# Fitting a nanobody to a helical face of a DUF982 protein

The surface this nanobody covers, on a DUF982 domain-containing protein from the Rhizobium/Agrobacterium group, is mostly helical. Leucine, isoleucine and methionine side chains lie among charged ones, with the target's N-terminal segment alongside.

Target: MKRDTLRLFPAVTLVMEGAGEYRRIDSVQSATKTLLEHWPIEDGEEYLSAIKVCLDAMMGTVHPSAAREALIKAAAEAGVSVMQ

Starting nanobody: QVQLVESGGGLVQPGGSLRLSCAASGFTSEKYEIHLLGWFRQAPGQGLEAVAAIYLKIGFPYYADSVKGRFTISRDNSKNTLYLQMNSLRAEDTAVYYCAAFAFSKGDSPDMKDYWGQGTLVTVSS

Structure prediction before any mutation:
Amino acid sequence: MKRDTLRLFPAVTLVMEGAGEYRRIDSVQSATKTLLEHWPIEDGEEYLSAIKVCLDAMMGTVHPSAAREALIKAAAEAGVSVMQ
Amino acid sequence: QVQLVESGGGLVQPGGSLRLSCAASGFTSEKYEIHLLGWFRQAPGQGLEAVAAIYLKIGFPYYADSVKGRFTISRDNSKNTLYLQMNSLRAEDTAVYYCAAFAFSKGDSPDMKDYWGQGTLVTVSS
């Protein structure tokens, strides 16, 4: 088992399931988990790209900021509001 | 104890085929849930590259552009085995191939565990 290390980025807040449902995302791992567990669509182009970018960021082949940007694009695709 | 064991690597000529297998065991956990199973590879002097993955919630496989149409990922839930069928192999497919599983905490924590096999060498050469 490798050491668990969060890969942090400047937080974004997603508005999930209405105005009162906020989810603060500040790491590659939390972004990945949100995309896999709580996402409102399953077949969006940006959604699938974001999962790939997050996987690459966990492997260290791209910077965590790339995962943040991909998450924001996936949110826009899914109609999920983003507060920065 | 999660264990992943790869097999099926070897030497093959360009244009040939290989089938990699990954036998998985020990996936019992009250605290973690597996979300992603995949194949990764590392060529000499290169970084680790994701080749193909299955996102268990989605059920639709992902493939790297370099392998689309040539490689097929699949799994047999009854045998707890992940496969990678590799066709039309090229010299640039030469790498050590790893099976991996990614598990996330069941609560709100972003805690994640990754599990890796030991790797199996695939050499594509004349």

All structures and binding effects here are computed, and none is measured. Numbering is sequential along each chain and follows no antibody scheme. Every round mutates the best design so far and is judged against it.

## Round 1: Y62Q, K113Y, D114F

Binder Y62 in CDR2 and K113 in CDR3 have no steady partners, while D114 grazes target M1 and K2. Predicted binding is about unchanged, so the starting design stays. Y113 lies against target M1, K2 and R3, F114 meets target M59, and Q62 brushes target K52. The added contacts bring no evident benefit.

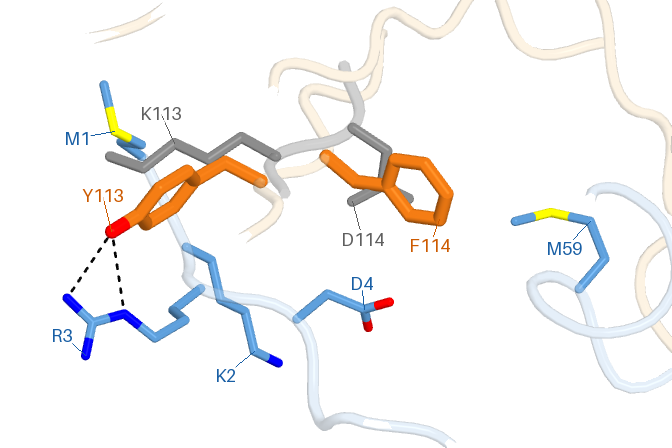
D114F and K113Y beside target M1, K2, R3 and M59, with old side chains gray, new ones orange and target residues blue. Throughout, dashed lines are the polar contacts of just the one model drawn; only those that persist from model to model count as bonds in the text.

## Round 2: Y62A, F104Y, G107A

In CDR3, F104 rests on target Q29, T32 and K33, and the G107 backbone hydrogen-bonds to that lysine. Y62 is unengaged. The mutations are predicted to weaken binding and are dropped. The variant cannot be placed reliably, but an added hydroxyl at 104 may be costly to bury.

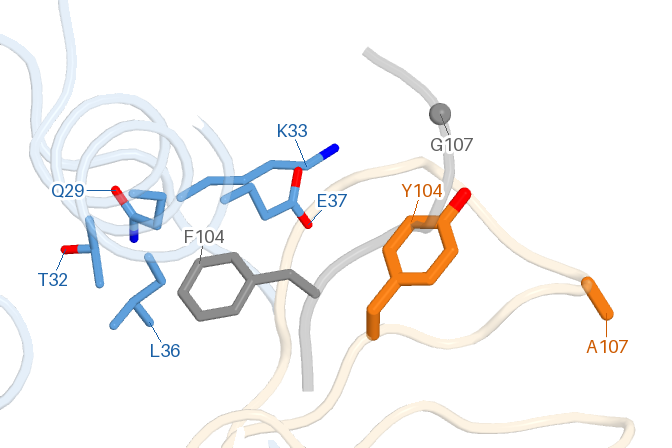
F104Y and G107A, overlaid on the earlier pose, near target Q29, T32 and K33.

## Round 3: G107S, M112L

G107 bonds to target K33, and M112, also in CDR3, leans on target Q29. The model sees little difference, and neither mutation is kept. Both contacts survive, plausibly because a backbone bond needs no particular side chain and leucine resembles methionine.

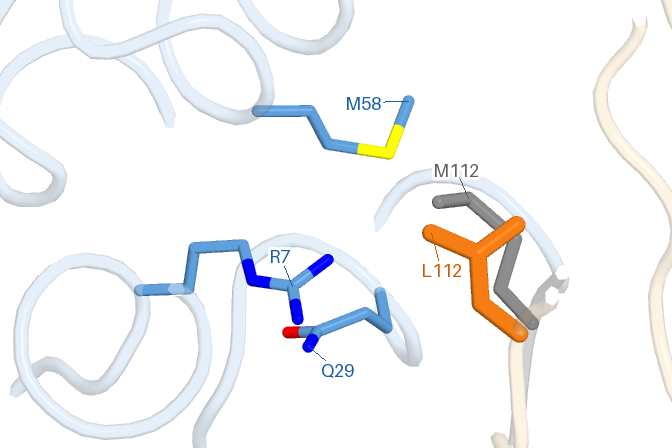
M112L near target R7, Q29 and M58.

## Round 4: M112K, Y115L

M112 contacts target Q29, whereas Y115 has no lasting partner. The pair brings a predicted loss and is discarded. No dependable pose emerges. A charge at 112 may suit the site less than leucine does, or Y115 may support the loop.

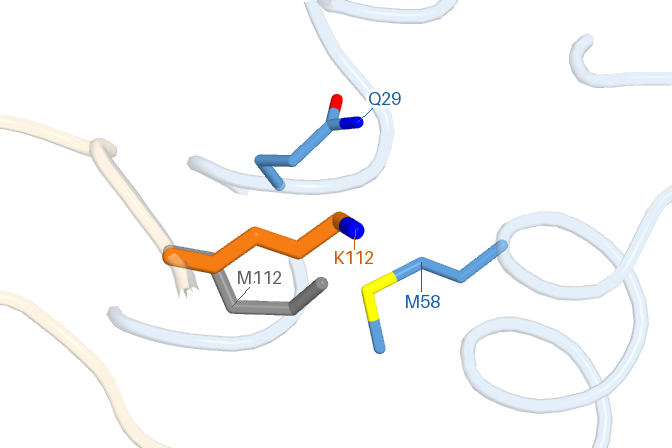
M112K beside target Q29 and M58.

## Round 5: H35Q, M112L, K113I

H35 in CDR1 sits against target L36 and E37, hydrogen-bonding to the latter. M112 meets target Q29, and K113 is free. Binding is about as likely as before, by the model, so nothing is adopted. The pose shifts and Q35 loses the bond, while L112 adds target R3 and M58 and I113 reaches target K2. These changes may cancel.

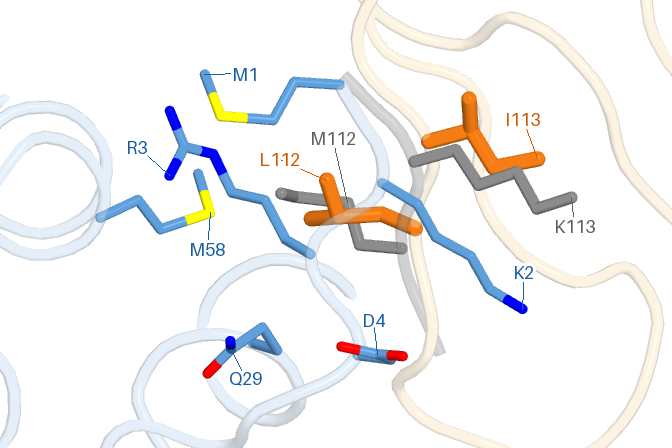
M112L and K113I with target K2, R3, Q29 and M58.

## Round 6: K106Q, P110H

In CDR3, K106 skims target K33 and P110 rests on target S30. Predicted binding holds level, and the start remains. H110 adds target L6 and hydrogen-bonds to target D26 and S27, but binder G107 loses its backbone bond. The new polar bonds may only repay the cost of displacing water.

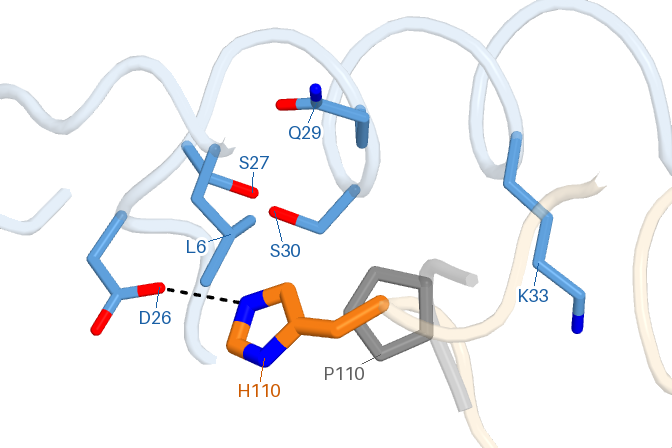
P110H among target L6, D26, S27 and S30.

## Round 7: H35S, F102L, M112L

H35 bonds to target E37, F102 in CDR3 grazes target M58 and M59, and M112 meets target Q29. There is no clear predicted change, and the set is left behind. All three replacements make only glancing contact. A new salt bridge from binder D114 to target R3 may compensate.

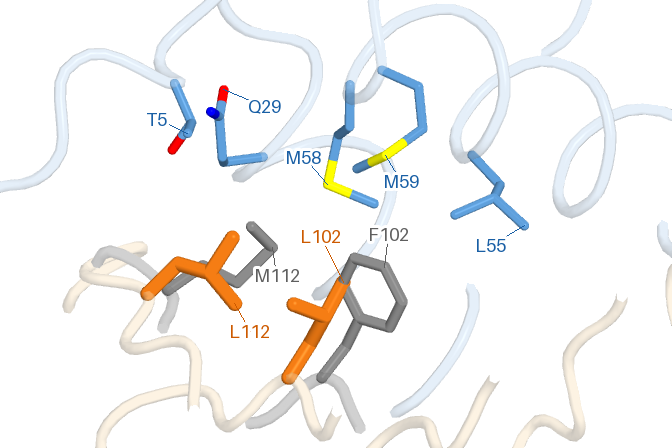
M112L and F102L near target Q29, M58 and M59.

## Round 8: F104E, D108T

F104 covers target Q29, T32 and K33, while D108 brushes that lysine. A large predicted loss rules the pair out. The pose is uncertain, but glutamate probably cannot replace the ring's broad nonpolar surface, even with a positive charge nearby.

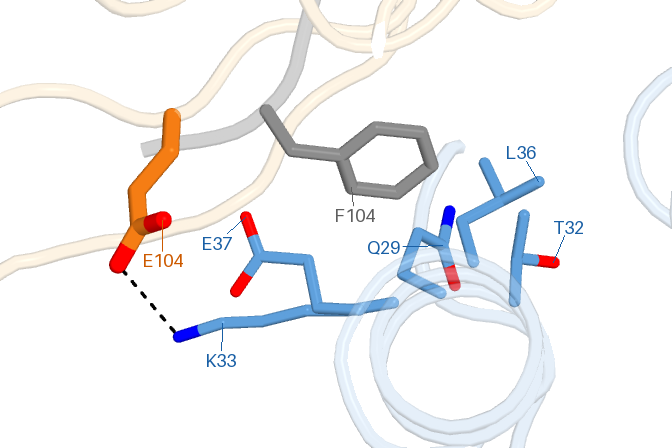
F104E facing target Q29, T32 and K33.

## Round 9: I58E, Y62R, S109V

I58 in CDR2 lies against target I51, Y62 has no steady contact, and S109 skims target K33. By the model, this variant is far less likely to bind, and it is set aside. It has no trustworthy pose, though a charge beside target I51 is one plausible cause.

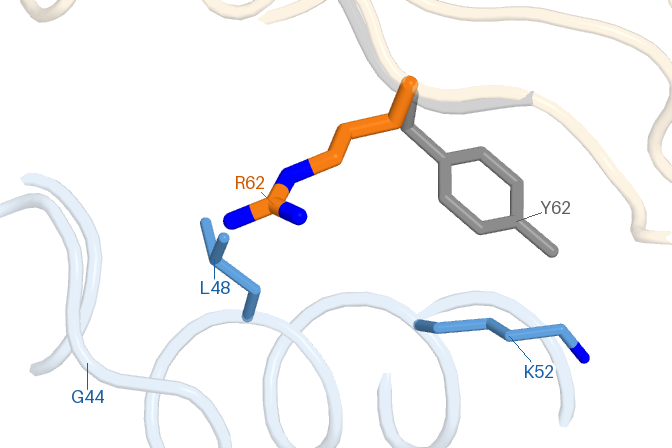
Y62R, overlaid on the earlier pose, near target G44, L48 and K52.

## Round 10: Y55F, G107T

Y55 in CDR2 contacts target I51, and the G107 backbone bonds to target K33. The pair is predicted to strengthen binding and gives the best design so far. F55 touches target L36 as well as I51, and T107 keeps the bond. Binder K57 gains target E37, while F60 gains target Y47 and L48. Removing the hydroxyl may suit this hydrophobic patch, although neither mutation is tested alone.

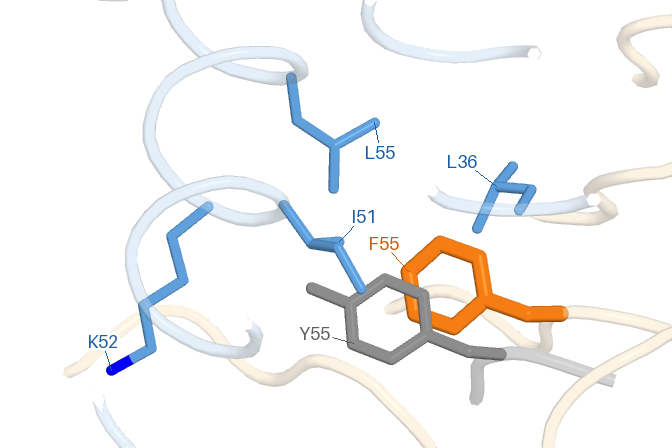
Y55F among target L36, I51, K52 and L55.

## Round 11: H35S, M112L

H35 bonds to target E37, and M112 now spans target Q29 and M58. Predicted binding stays much the same, so neither mutation is retained. S35 only grazes the glutamate, and L112 meets target T5 and Q29. The histidine's hydrogen bond again looks dispensable.

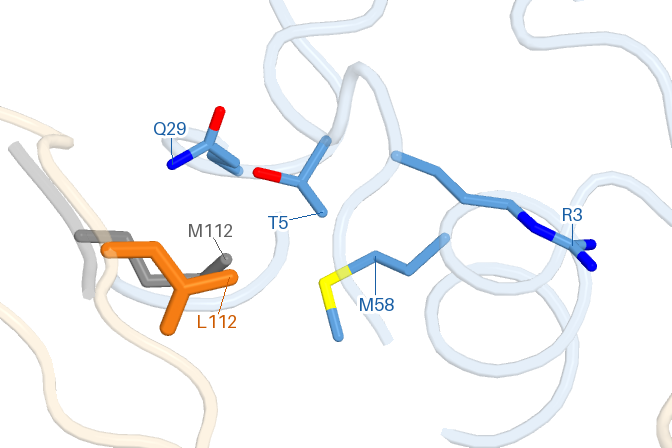
M112L near target T5, Q29 and M58.

## Round 12: F55Y, S105P

F55 lies on target L36 and I51, and the backbone of S105 in CDR3 bonds to target K33. The result is a predicted loss, and both mutations are dropped. Those contacts persist, but binder K57 leaves target E37 and F60 leaves target Y47. The restored hydroxyl may disturb CDR2, or proline may strain CDR3.

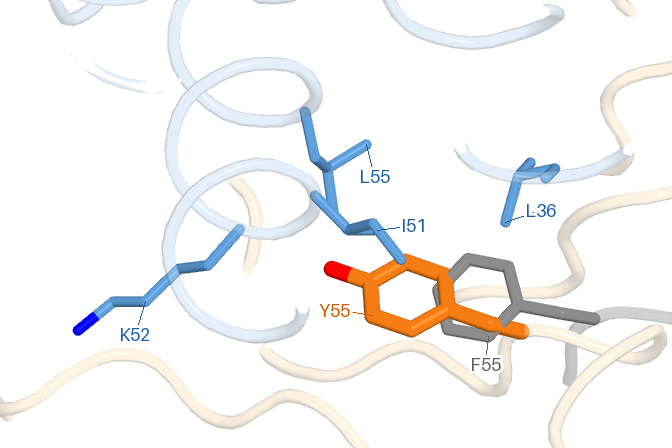
F55Y beside target L36, I51 and L55.

## Round 13: K57I, F60V, S105W

In CDR2, K57 meets target E37 and F60 covers target Y47, L48 and I51. S105 bonds to target K33. The variant is less likely to bind, by the model, and is rejected. W105 keeps the bond, but I57 merely brushes target L36, and V60 target L48. Valine is probably too small to stand in for the ring.

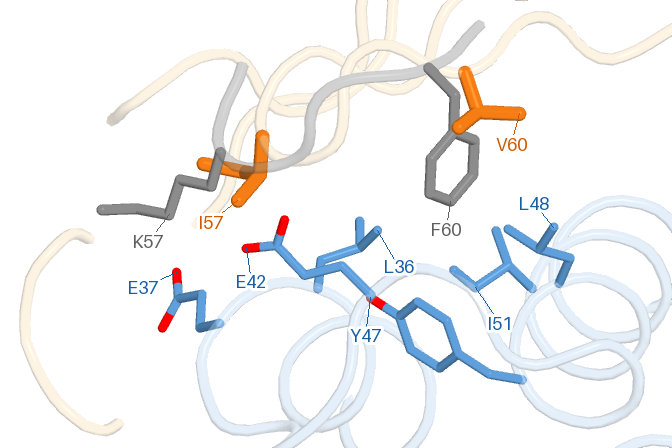
F60V and K57I with target L36, E37, Y47, L48 and I51.

## Round 14: L36S, S105N

Binder L36 in CDR1 grazes target L55, and S105 bonds to target K33. These mutations are predicted to weaken binding greatly and go no further. N105 keeps the bond, but S36 has no steady partner, and binder H35, K57 and F60 each lose a contact. A hydrophobic residue at 36 may brace the neighboring loops.

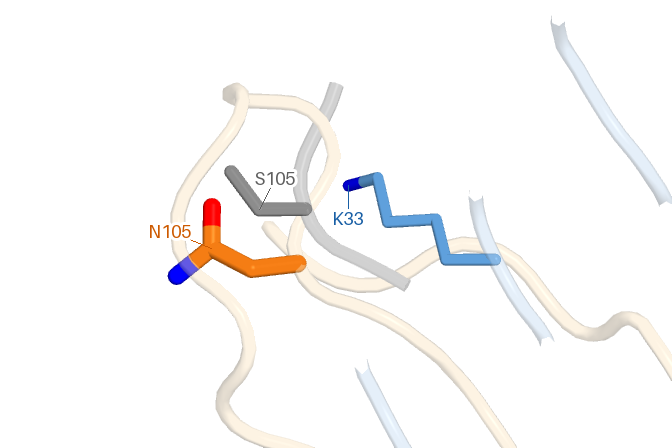
S105N beside target K33.

## Round 15: F55R, F104T, S105E

F55 contacts target L36 and I51, F104 covers target Q29, T32 and K33, and S105 bonds to that lysine. The predicted loss is large, and the set is discarded. No reliable pose is found. Stripping both rings and putting a charge at the hydrophobic patch are likely causes.

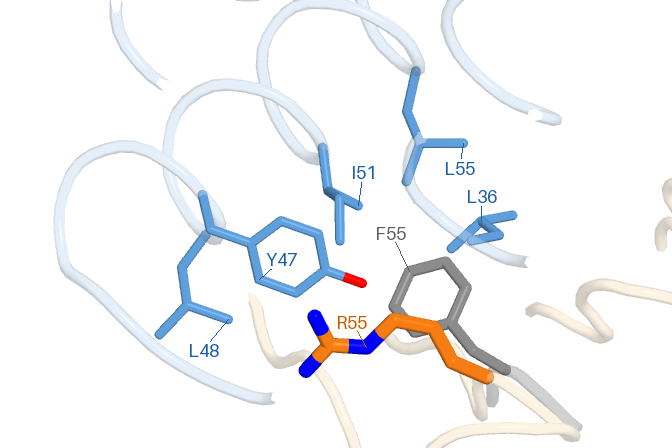
F55R among target L36, Y47, I51 and L55.

## Round 16: I34V, L36I, D114G

In CDR1, I34 has no steady partner and L36 skims target L55. D114 hydrogen-bonds to the backbone of target R3. A predicted gain makes this the best design so far. Binder I36 now rests against target L36, while V34 and G114 make no lasting contact. The branched side chain may fit better, but binder K57 and F60 each lose a contact, so the gain is not fully explained.

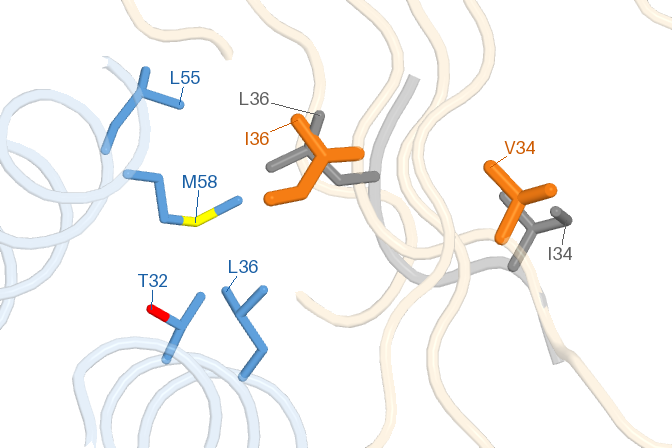
Binder L36I and I34V near target T32, L36, L55 and M58.

## Round 17: P61L, K113I

Neither P61 in CDR2 nor K113 steadily touches the target. With both replaced, the nanobody is more likely to bind, by the model, and the pair is carried forward. I113 meets target M1 and binder I58 reaches target E42, while L61 has no partner. K113I also appears in the neutral round 5, so a relaxed CDR2 or the changed background may matter.

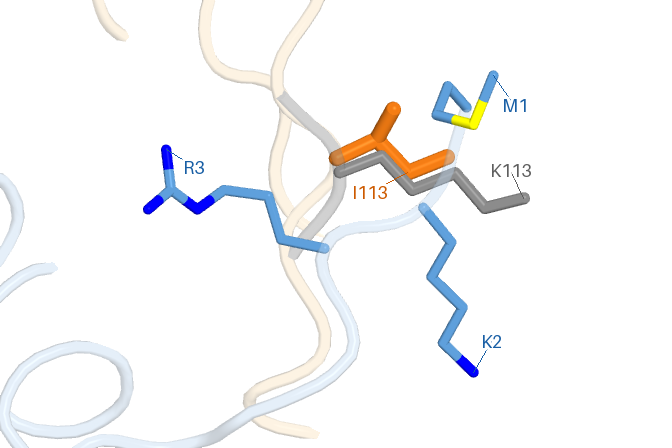
K113I beside target M1, K2 and R3.

## Round 18: H35V, Y62D, P110L

H35 bonds to target E37, and P110 rests on target L6 and S30. Y62 now lies across target K52 and L55 and hydrogen-bonds to target D56. The trio is predicted to weaken binding and is not kept. V35 retains only target L36, and L110 only target S30. D62 forms a salt bridge with target K52, perhaps a poor trade for tyrosine's wider contacts.

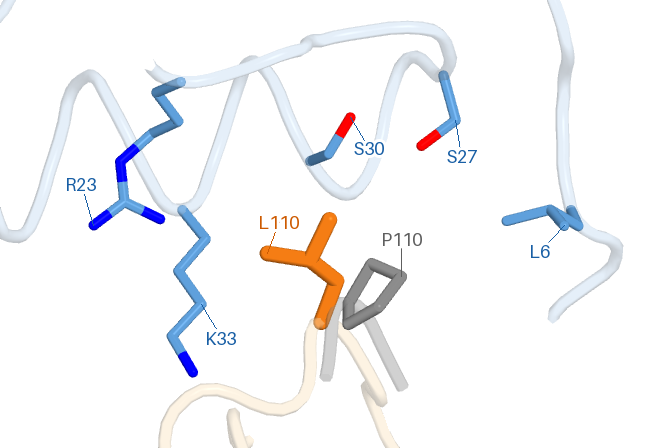
P110L near target L6, S27 and S30.

## Round 19: H35S, S105A, G114S

H35 bonds to target E37 and S105 to target K33, while G114 is unengaged. Predicted binding hardly moves, and the best design so far stands. A105 keeps its backbone bond, and S114 hydrogen-bonds to target K2 and D4, possibly offsetting the bond lost at 35.

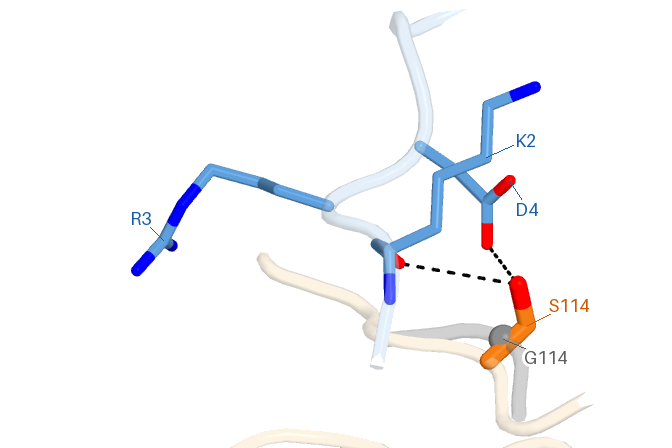
G114S beside target K2, R3 and D4.

## The resulting design

The best design overall comes from round 17 and carries I34V, L36I, Y55F, P61L, G107T, K113I and D114G. It shows a large predicted gain over the start, with a confidently modelled interface.

Final nanobody: QVQLVESGGGLVQPGGSLRLSCAASGFTSEKYEVHILGWFRQAPGQGLEAVAAIFLKIGFLYYADSVKGRFTISRDNSKNTLYLQMNSLRAEDTAVYYCAAFAFSKTDSPDMIGYWGQGTLVTVSS

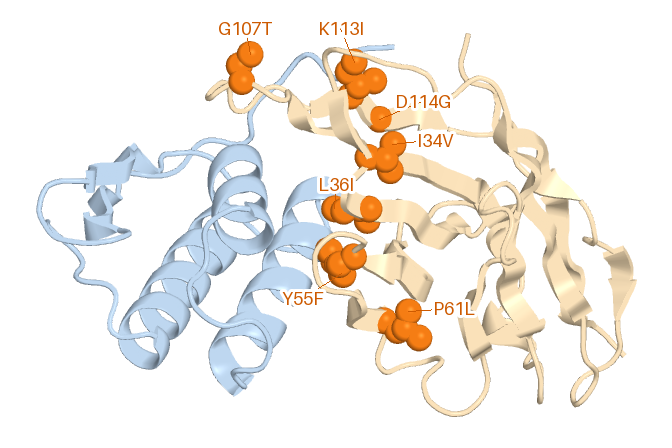
The final complex, with the target pale blue, the binder pale orange and mutated side chains as orange spheres.

## What this target wants

The predictions favor hydrophobic cover for the target's helices. In CDR2, F55 meets target L36, I51 and L55, with I58 and F60 alongside, and Y62 combines ring contact with a hydrogen bond to target D56. Binder F40, F102 and W116 gather on target M59, and binder position 36 appears to need an aliphatic side chain.

In CDR3, the model favors phenylalanine at 104, backbone bonds from 105, 107 and 109 to target K33, and nonpolar residues at 110, 112 and 113. Serine or alanine is the safest choice at 105. In CDR1, position 35 tolerates serine or glutamine.

Because the mutations come in groups, these individual preferences are inferences. The predictions argue against charges at binder 55, 58, 104 and 112, against shrinking the rings at 60, 62 and 104, and against counting on extra hydrogen bonds or salt bridges to improve a design.